Fitting a minibinder to a Cache domain

An exposed protein surface poses an awkward chemical problem. Its greasy side chains lie among charges and backbone groups that are already well served by water, so a binder has to cover the former without stranding the latter. Here the surface belonged to a Cache domain-containing protein from Pseudomonadota, and the binder was a helical miniprotein of 64 residues. All structures and outcomes below were predicted by computer, not measured, and real binding may differ.

Target sequence: MGTPEEAQAMSQKAAALVNEKGEEAFGVFAAKDGGFIEKDLYVFCMDLEGNMLSHAVKPDLVGKNLKDFNKYGDHLFQDMIKVASDSGEGWVDYKWPYPGSDEVKDKTSYIIKNDKGFFCGVGAYK

Starting binder: RSFKEYAEELKELAKMPPSEEIEREMERVHSEAVEANKGKPLSAEFKEFRRALNNLIKKLGLSY

A model of the two together, with the target as the first chain:
Amino acid sequence: MGTPEEAQAMSQKAAALVNEKGEEAFGVFAAKDGGFIEKDLYVFCMDLEGNMLSHAVKPDLVGKNLKDFNKYGDHLFQDMIKVASDSGEGWVDYKWPYPGSDEVKDKTSYIIKNDKGFFCGVGAYK
Amino acid sequence: RSFKEYAEELKELAKMPPSEEIEREMERVHSEAVEANKGKPLSAEFKEFRRALNNLIKKLGLSY
């Protein structure tokens, strides 16, 4: 399993790539050999209105507005939007399914707002 | 097919009365659009698609 330290490092790399390449980064995040899918670590990106822009594991979320999502008992994306808007970056704790499974686990993601006006995150399961 | 073409399909579905059939069609269109257009979520066509998608979700009374 990926560690929080590994998740933060990947999140920082993801933000740097977005700052450098803009939307071209999304193809890299989705690619199995792009350096952004390792163990259970993956990148997701969302704008400040709550629209999912990229999700390496659940591409069927792309395009949906998830601001009010609470299926697992919390408003995790509202928490993320607040961190991105208020602090620019930080940790958010929430519940999310494990990749390839219906098992909902505790997760912590490091969220970073980029200079393109949206944020990406990478999380570690607990 | 492009996000624009899928957006037009969603707009047509939004003109119909809400039903489970319309929900299933929305999900098919959404899944196909995302698969066919990987890596293009900042394009103007994607923005048009997501507006159509979220409008239809709202009309169907759905939440995630």

In the starting model, the binder's second and third helices and its C-terminal tail lay along the target's P59 to F69 stretch. The loop between those helices reached a patch formed by the target's E23, F26, L53 and F118. Each step made one or more substitutions in the template, meaning the best design up to that point.

Carrying I22V, the binder formed a predicted interaction with the target that about matched the template's. Neither isoleucine nor the smaller valine made steady contact with the target from this spot in the second helix, which probably explains the indifference. The template kept I22.

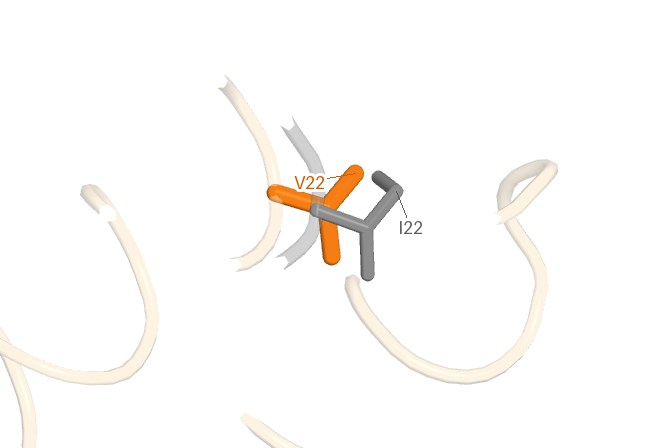
The binder's I22V substitution, with the old side chain in gray and the new one in orange; target residues, blue in these close-ups, are too distant to appear here. Only one of the repeated predictions is pictured each time, with dashes for its possible hydrogen bonds; some don't hold up in repeat predictions, and the text doesn't count them.

R50S, applied to the third helix, yielded a tighter binder in the model. Arginine had formed a salt bridge with the target's D47 and rested against its N51 and G63. Serine gave up the salt bridge but hydrogen-bonded to the G63 backbone, while the binder's F46 gained contact with the target's L53. Glycine leaves its backbone accessible, and a short polar side chain may suit that close approach better than a long, flexible one. This variant became the template.

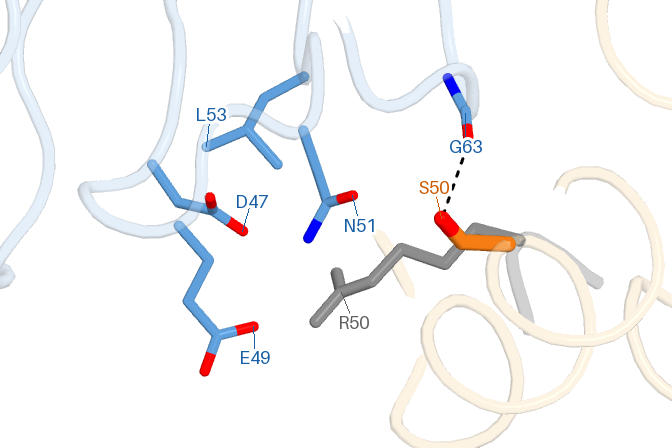
R50S beside the target's D47, E49, N51, L53 and G63.

S50L+I57Q+Y64S was predicted to render the binder far less potent than the template, and no reliable bound arrangement emerged. Leucine could not supply the serine's hydrogen bond to the target's G63, and serine at the tail lacked the ring that had covered the target's K64, L66 and F69. The binder's I57 had only grazed the target's K64. The blame could not be divided among the substitutions, and all were dropped.

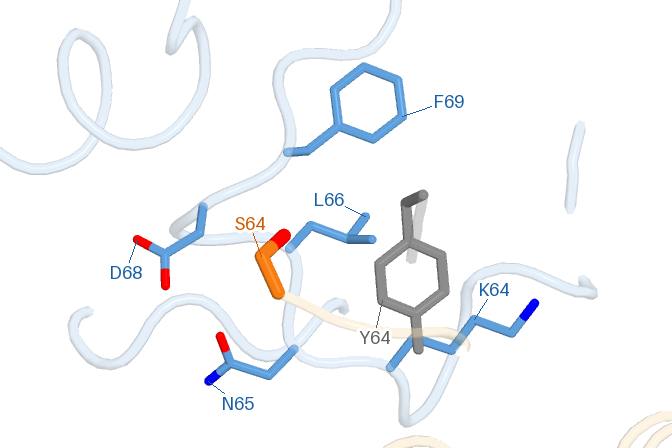
Y64S near the target's K64, L66 and F69, with the variant laid onto the earlier design's pose.

Next to the template, the G39T+F46M+Y64H variant was expected to bind far worse, and its placement on the target was uncertain. In the template, G39 had brushed the target's G27, F46 had lain against the target's L53, V62 and G63, and Y64 had covered the target's K64, L66 and F69. Altering both aromatic side chains may have been costly, though so might restricting a flexible loop glycine. None was kept.

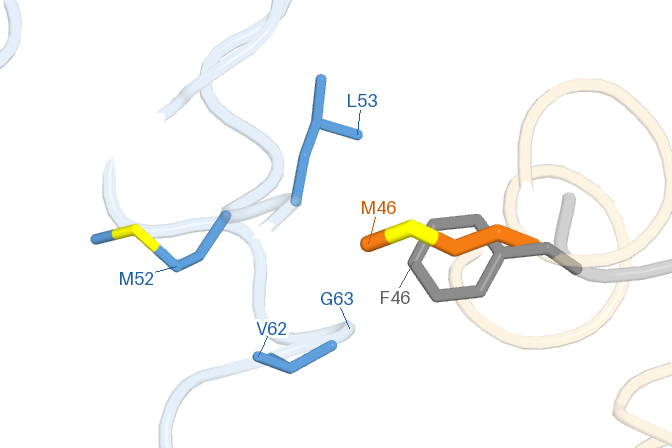
F46M among the target's M52, L53, V62 and G63.

With F46L alone, the modelled complex seemed much more loosely bound. Leucine still touched the target's L53 but lost its V62 and G63. Being hydrophobic was apparently not enough here: a broad, flat ring could span a strand and a loop of the target where a shorter, branched side chain could not. Phenylalanine stayed.

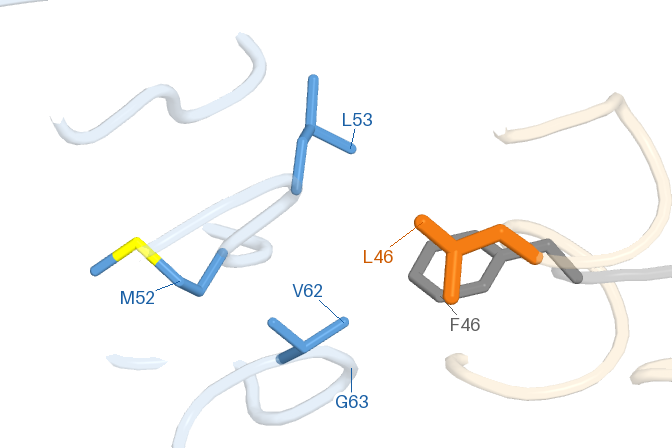
F46L with the target's M52, L53, V62 and G63.

The binder bearing H30Y was predicted to stick to the target worse than the template. Histidine, in the second helix, had hydrogen-bonded to the backbone of the target's V62 and leaned on its D60 and K64. Tyrosine preserved all this and added a bond to the D60 backbone, so the local contacts did not explain the decline. Elsewhere the binder's V34 lost the target's P59 and its P41 changed partners, hinting that the larger ring shifted the fit. It was not retained.

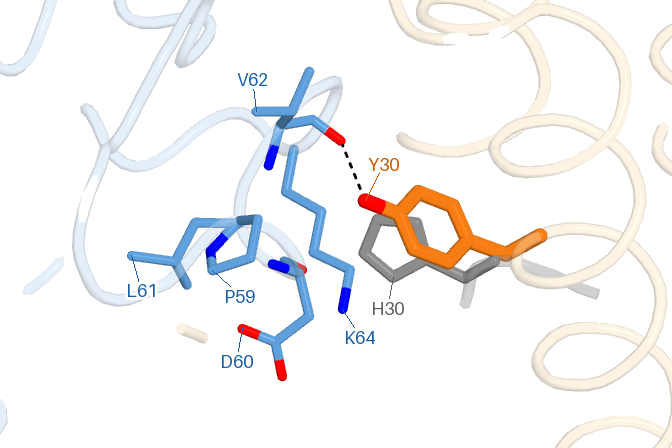
H30Y next to the target's P59, D60, V62 and K64.

Carrying P41R, the binder formed a stronger predicted interaction than the template did. Proline, in the connecting loop, had sat against the target's E23 and E24. Arginine stretched across the target's F26, L53 and V62 and hydrogen-bonded to the backbone of that L53, while the binder's backbone at K40 and R41 bonded to the target's E23. Arginine's hydrocarbon stem and polar tip plausibly suited a greasy patch edged by backbone, and replacing proline also freed a backbone NH. This became the template.

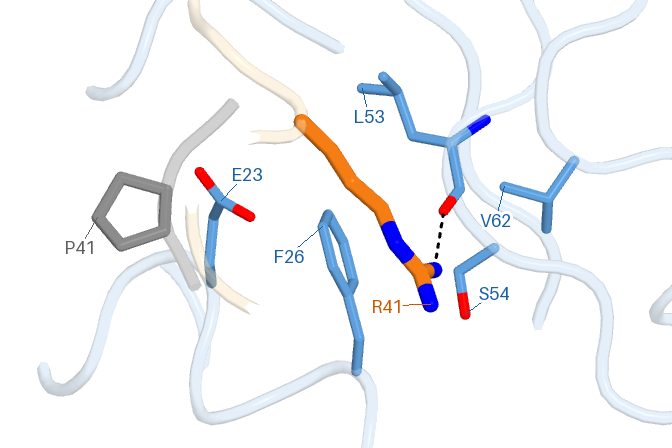
P41R with the target's E23, F26, L53 and V62, the old binder laid onto the new pose.

L42A, applied next door in the loop, yielded a much looser binder in the prediction. Leucine had nestled against the target's E23, L53 and F118. Alanine kept its contact and backbone hydrogen bond with E23 but reached neither hydrophobic residue, suggesting that the side chain's buried bulk mattered. The template kept leucine.

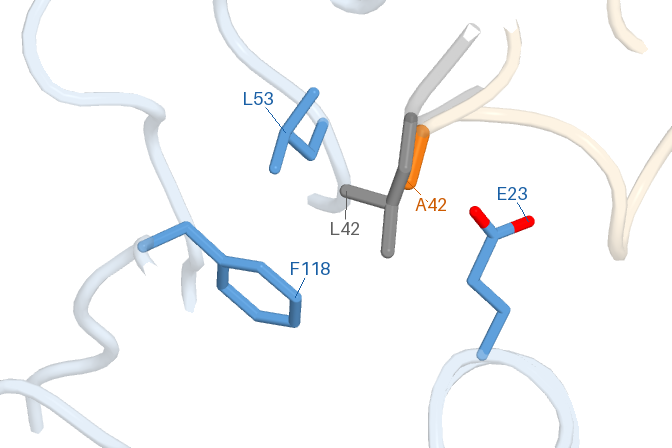
L42A facing the target's E23, L53 and F118.

F46Y was expected to make the binder far less potent than the template. Tyrosine retained phenylalanine's contacts with the target's L53 and G63 and added hydrogen bonds to the backbone of its M52 and G63. The contacts alone gave no reason for the drop. Perhaps the new bonds did not repay the cost of taking a hydroxyl out of water and fitting it into a close space. The substitution was discarded.

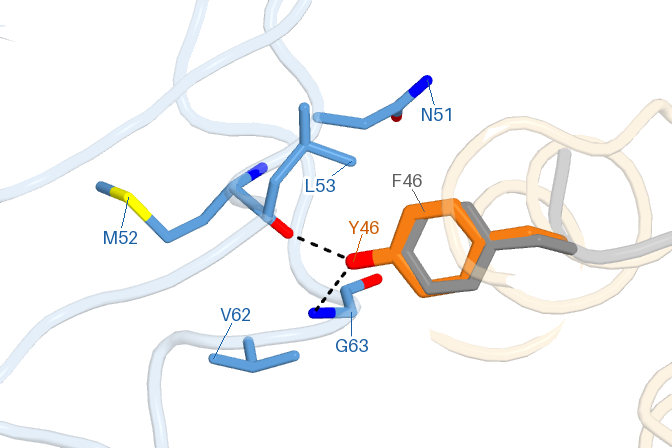
F46Y beside the target's M52, L53, V62 and G63.

Next to the template, the H30Q+K38I+G39A variant bound better in the model. Glutamine hydrogen-bonded to the backbone of the target's P59, D60 and V62, where histidine had bonded only to V62. In the loop, I38 lightly touched the target's F26 and G27, whereas lysine had made no steady contact. A39 only skimmed the target, and the backbone bonds from binder positions 39 to 41 to the target's E23 disappeared. Meanwhile the binder's E27 gained a salt bridge with the target's K64, and S50 a hydrogen bond to the target's N51. The flexible amide looked well matched to exposed backbone, but no single substitution could claim the gain. All three entered the template.

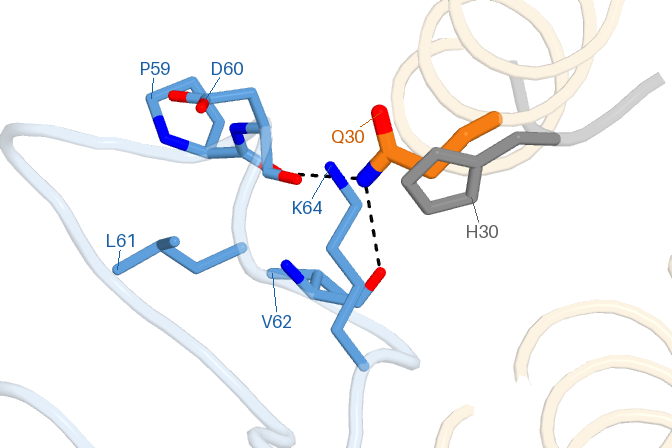
H30Q alongside the target's P59, D60, V62 and K64.

With F46K, the predicted complex seemed far more loosely bound and had no dependable geometry. Phenylalanine had covered the target's L53, V62 and G63, an uncharged surface that would offer a buried lysine little compensation for lost water. The template was unchanged.

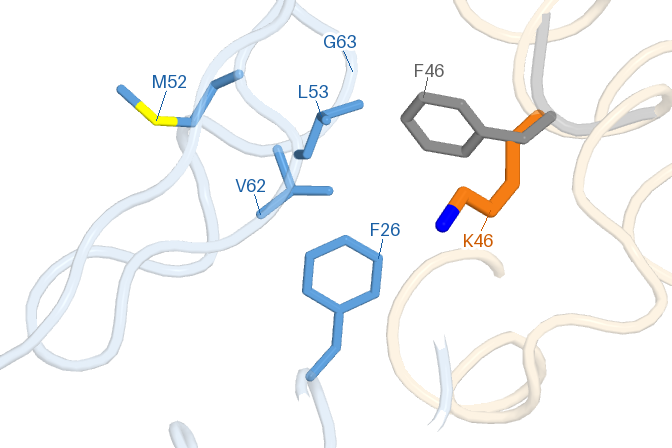
F46K near the target's L53, V62 and G63, with the variant laid onto the earlier design's pose.

The binder bearing L42Y was modelled as sticking much worse than the template. Leucine had now been touching the target's E23, F26 and F118. Tyrosine held on to F118 but lay toward the target's D47 and L53, losing F26 and E23, including the backbone hydrogen bond. The ring seemingly did not fit where leucine had, and it was not adopted.

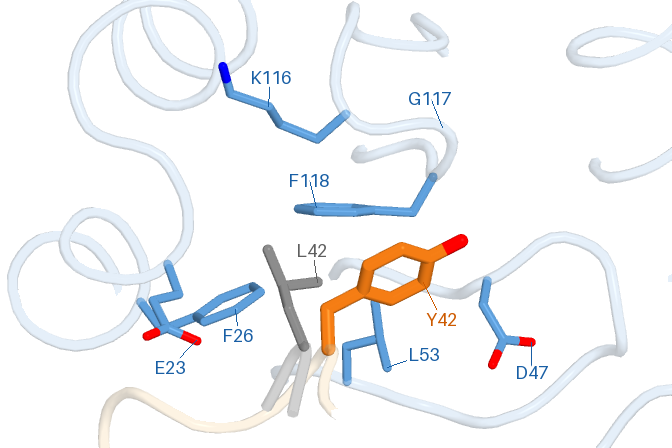
L42Y among the target's E23, F26, D47, L53 and F118.

Carrying V34Y+I38M+Y64H, the binder had a far weaker predicted interaction than the template, and the model could not place it with confidence. V34 had rested on the target's V62, I38 had been marginal, and Y64 had hydrogen-bonded to the target's K64 while covering it along with L66 and F69. Crowding at position 34 or poorer coverage by the tail could each have contributed. Y64 was never changed alone, so its role remained unresolved. The set was dropped.

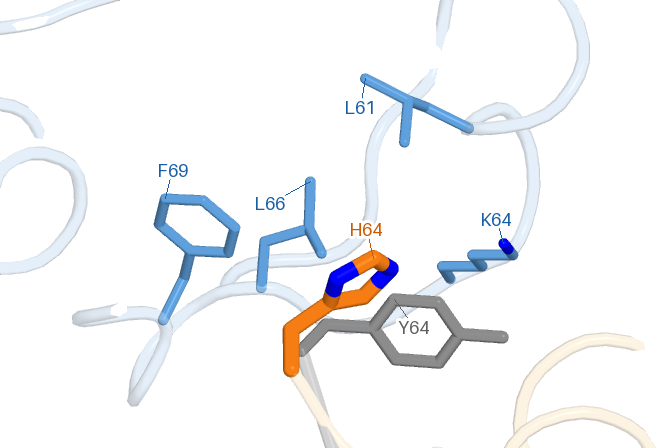
Y64H with the target's L61, K64, L66 and F69.

A39K+L42W+L53Q, applied to the template, yielded a much looser computed binder. K39 settled against the target's E23, which alanine had only skimmed. W42 kept leucine's partners and added the target's G22, but lost the backbone bond to E23. In the third helix, the binder's L53 had lain on the target's G63 and K64; glutamine stayed on K64 and hydrogen-bonded to the G63 backbone instead. Excess bulk in the loop or lost hydrophobic cover might have been responsible. None was carried forward.

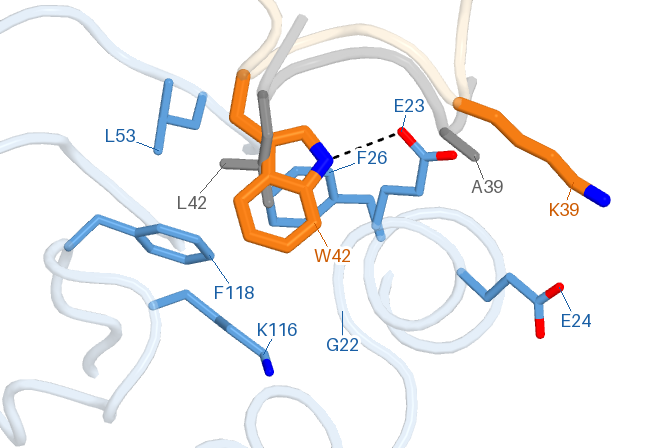
L42W and A39K near the target's G22, E23, F26 and F118.

Q30M was predicted to leave the binder far less potent than the template. Methionine touched the target's D60 and K64 but could not reproduce glutamine's hydrogen bonds to the backbone of P59, D60 and V62. The salt bridge from the binder's E27 also vanished. Since the sizes are similar, the result suggested that glutamine's polar tip mattered. Q30 stayed.

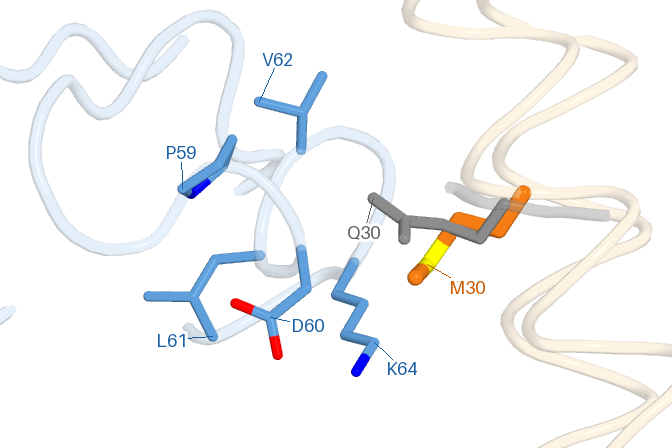
Q30M beside the target's P59, D60, V62 and K64.

Next to the template, the L53K variant was expected to bind far worse, with no trustworthy docking. The binder's leucine had covered the target's G63 and K64. Lysine would bring a positive charge up against another while weakening that hydrophobic cover, and either could account for the result. Leucine remained.

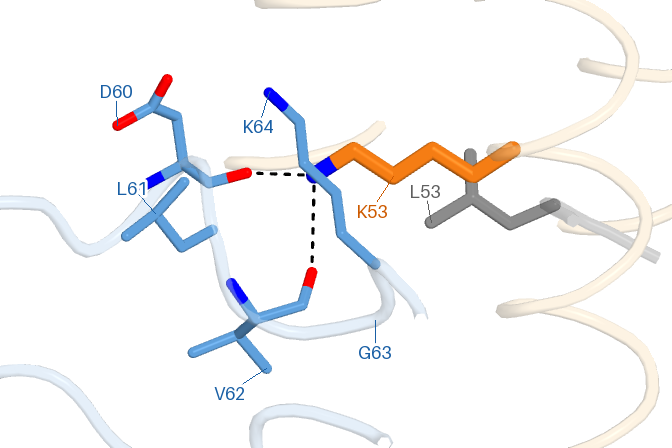
The binder's L53K substitution near the target's V62, G63 and K64.

With E27Q, the modelled complex seemed about as tightly bound as the template's. The salt bridge from this second-helix position to the target's K64 became a neutral hydrogen bond, so the charge itself apparently added little. The template kept E27.

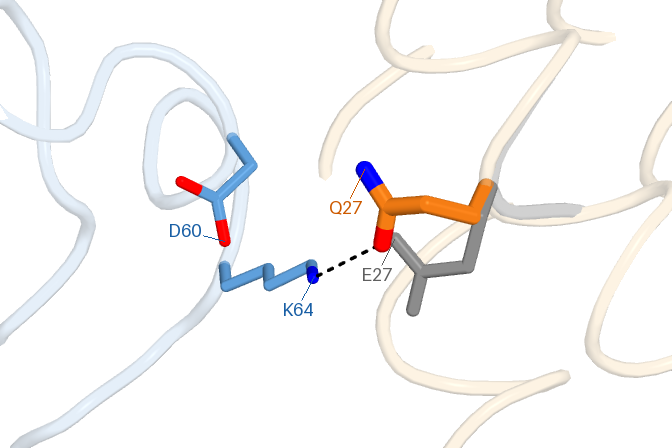
E27Q with the target's D60 and K64.

The binder bearing L42I was predicted to stick worse than the template. Isoleucine retained the backbone bond to the target's E23 and the contacts with E23 and F118, but missed F26. It has leucine's volume and branches nearer the backbone, so shape was the likely difference. The decline was milder than with alanine or tyrosine, but leucine stayed.

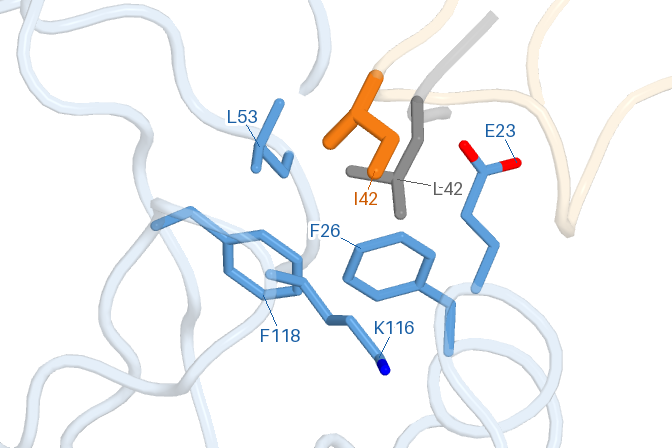
L42I with the target's E23, F26 and F118.

The best design overall therefore carried H30Q+K38I+G39A+P41R+R50S. It was predicted to bind far better than the starting binder, with a confidently modelled interface.

Final binder: RSFKEYAEELKELAKMPPSEEIEREMERVQSEAVEANIAKRLSAEFKEFSRALNNLIKKLGLSY

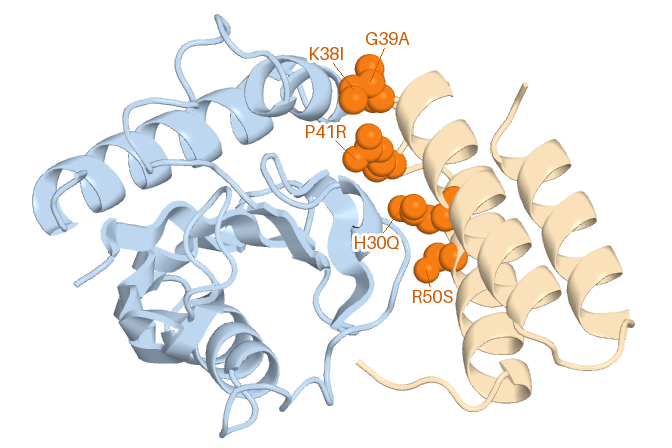
The whole final complex, with the target in pale blue, the binder in pale orange and the side chains that differ from the start as orange spheres.

The predictions favored closely fitted hydrophobic side chains at three binder positions: phenylalanine at 46 over the target's L53, V62 and G63, leucine at 42 against its F26 and F118, and leucine at 53 over its G63 and K64. Around these, they favored polar groups that reached the target's backbone: glutamine at 30 for P59, D60 and V62, arginine at 41 for L53, and a small serine at 50 for G63. The binder's V34, N54, I57 and Y64 completed the interface, though none was tested alone. Positions 22 and 27 tolerated conservative changes.

The models argued against lysine at binder positions 46 and 53, a smaller side chain or an added hydroxyl at 46, a different size or branching at 42, and methionine or tyrosine at 30. Extra hydrogen bonds did not guarantee stronger predicted binding, and salt bridges could be given up without a predicted loss. What this target appeared to reward was an exact hydrophobic fit, bordered by polar side chains of the right length to meet its backbone.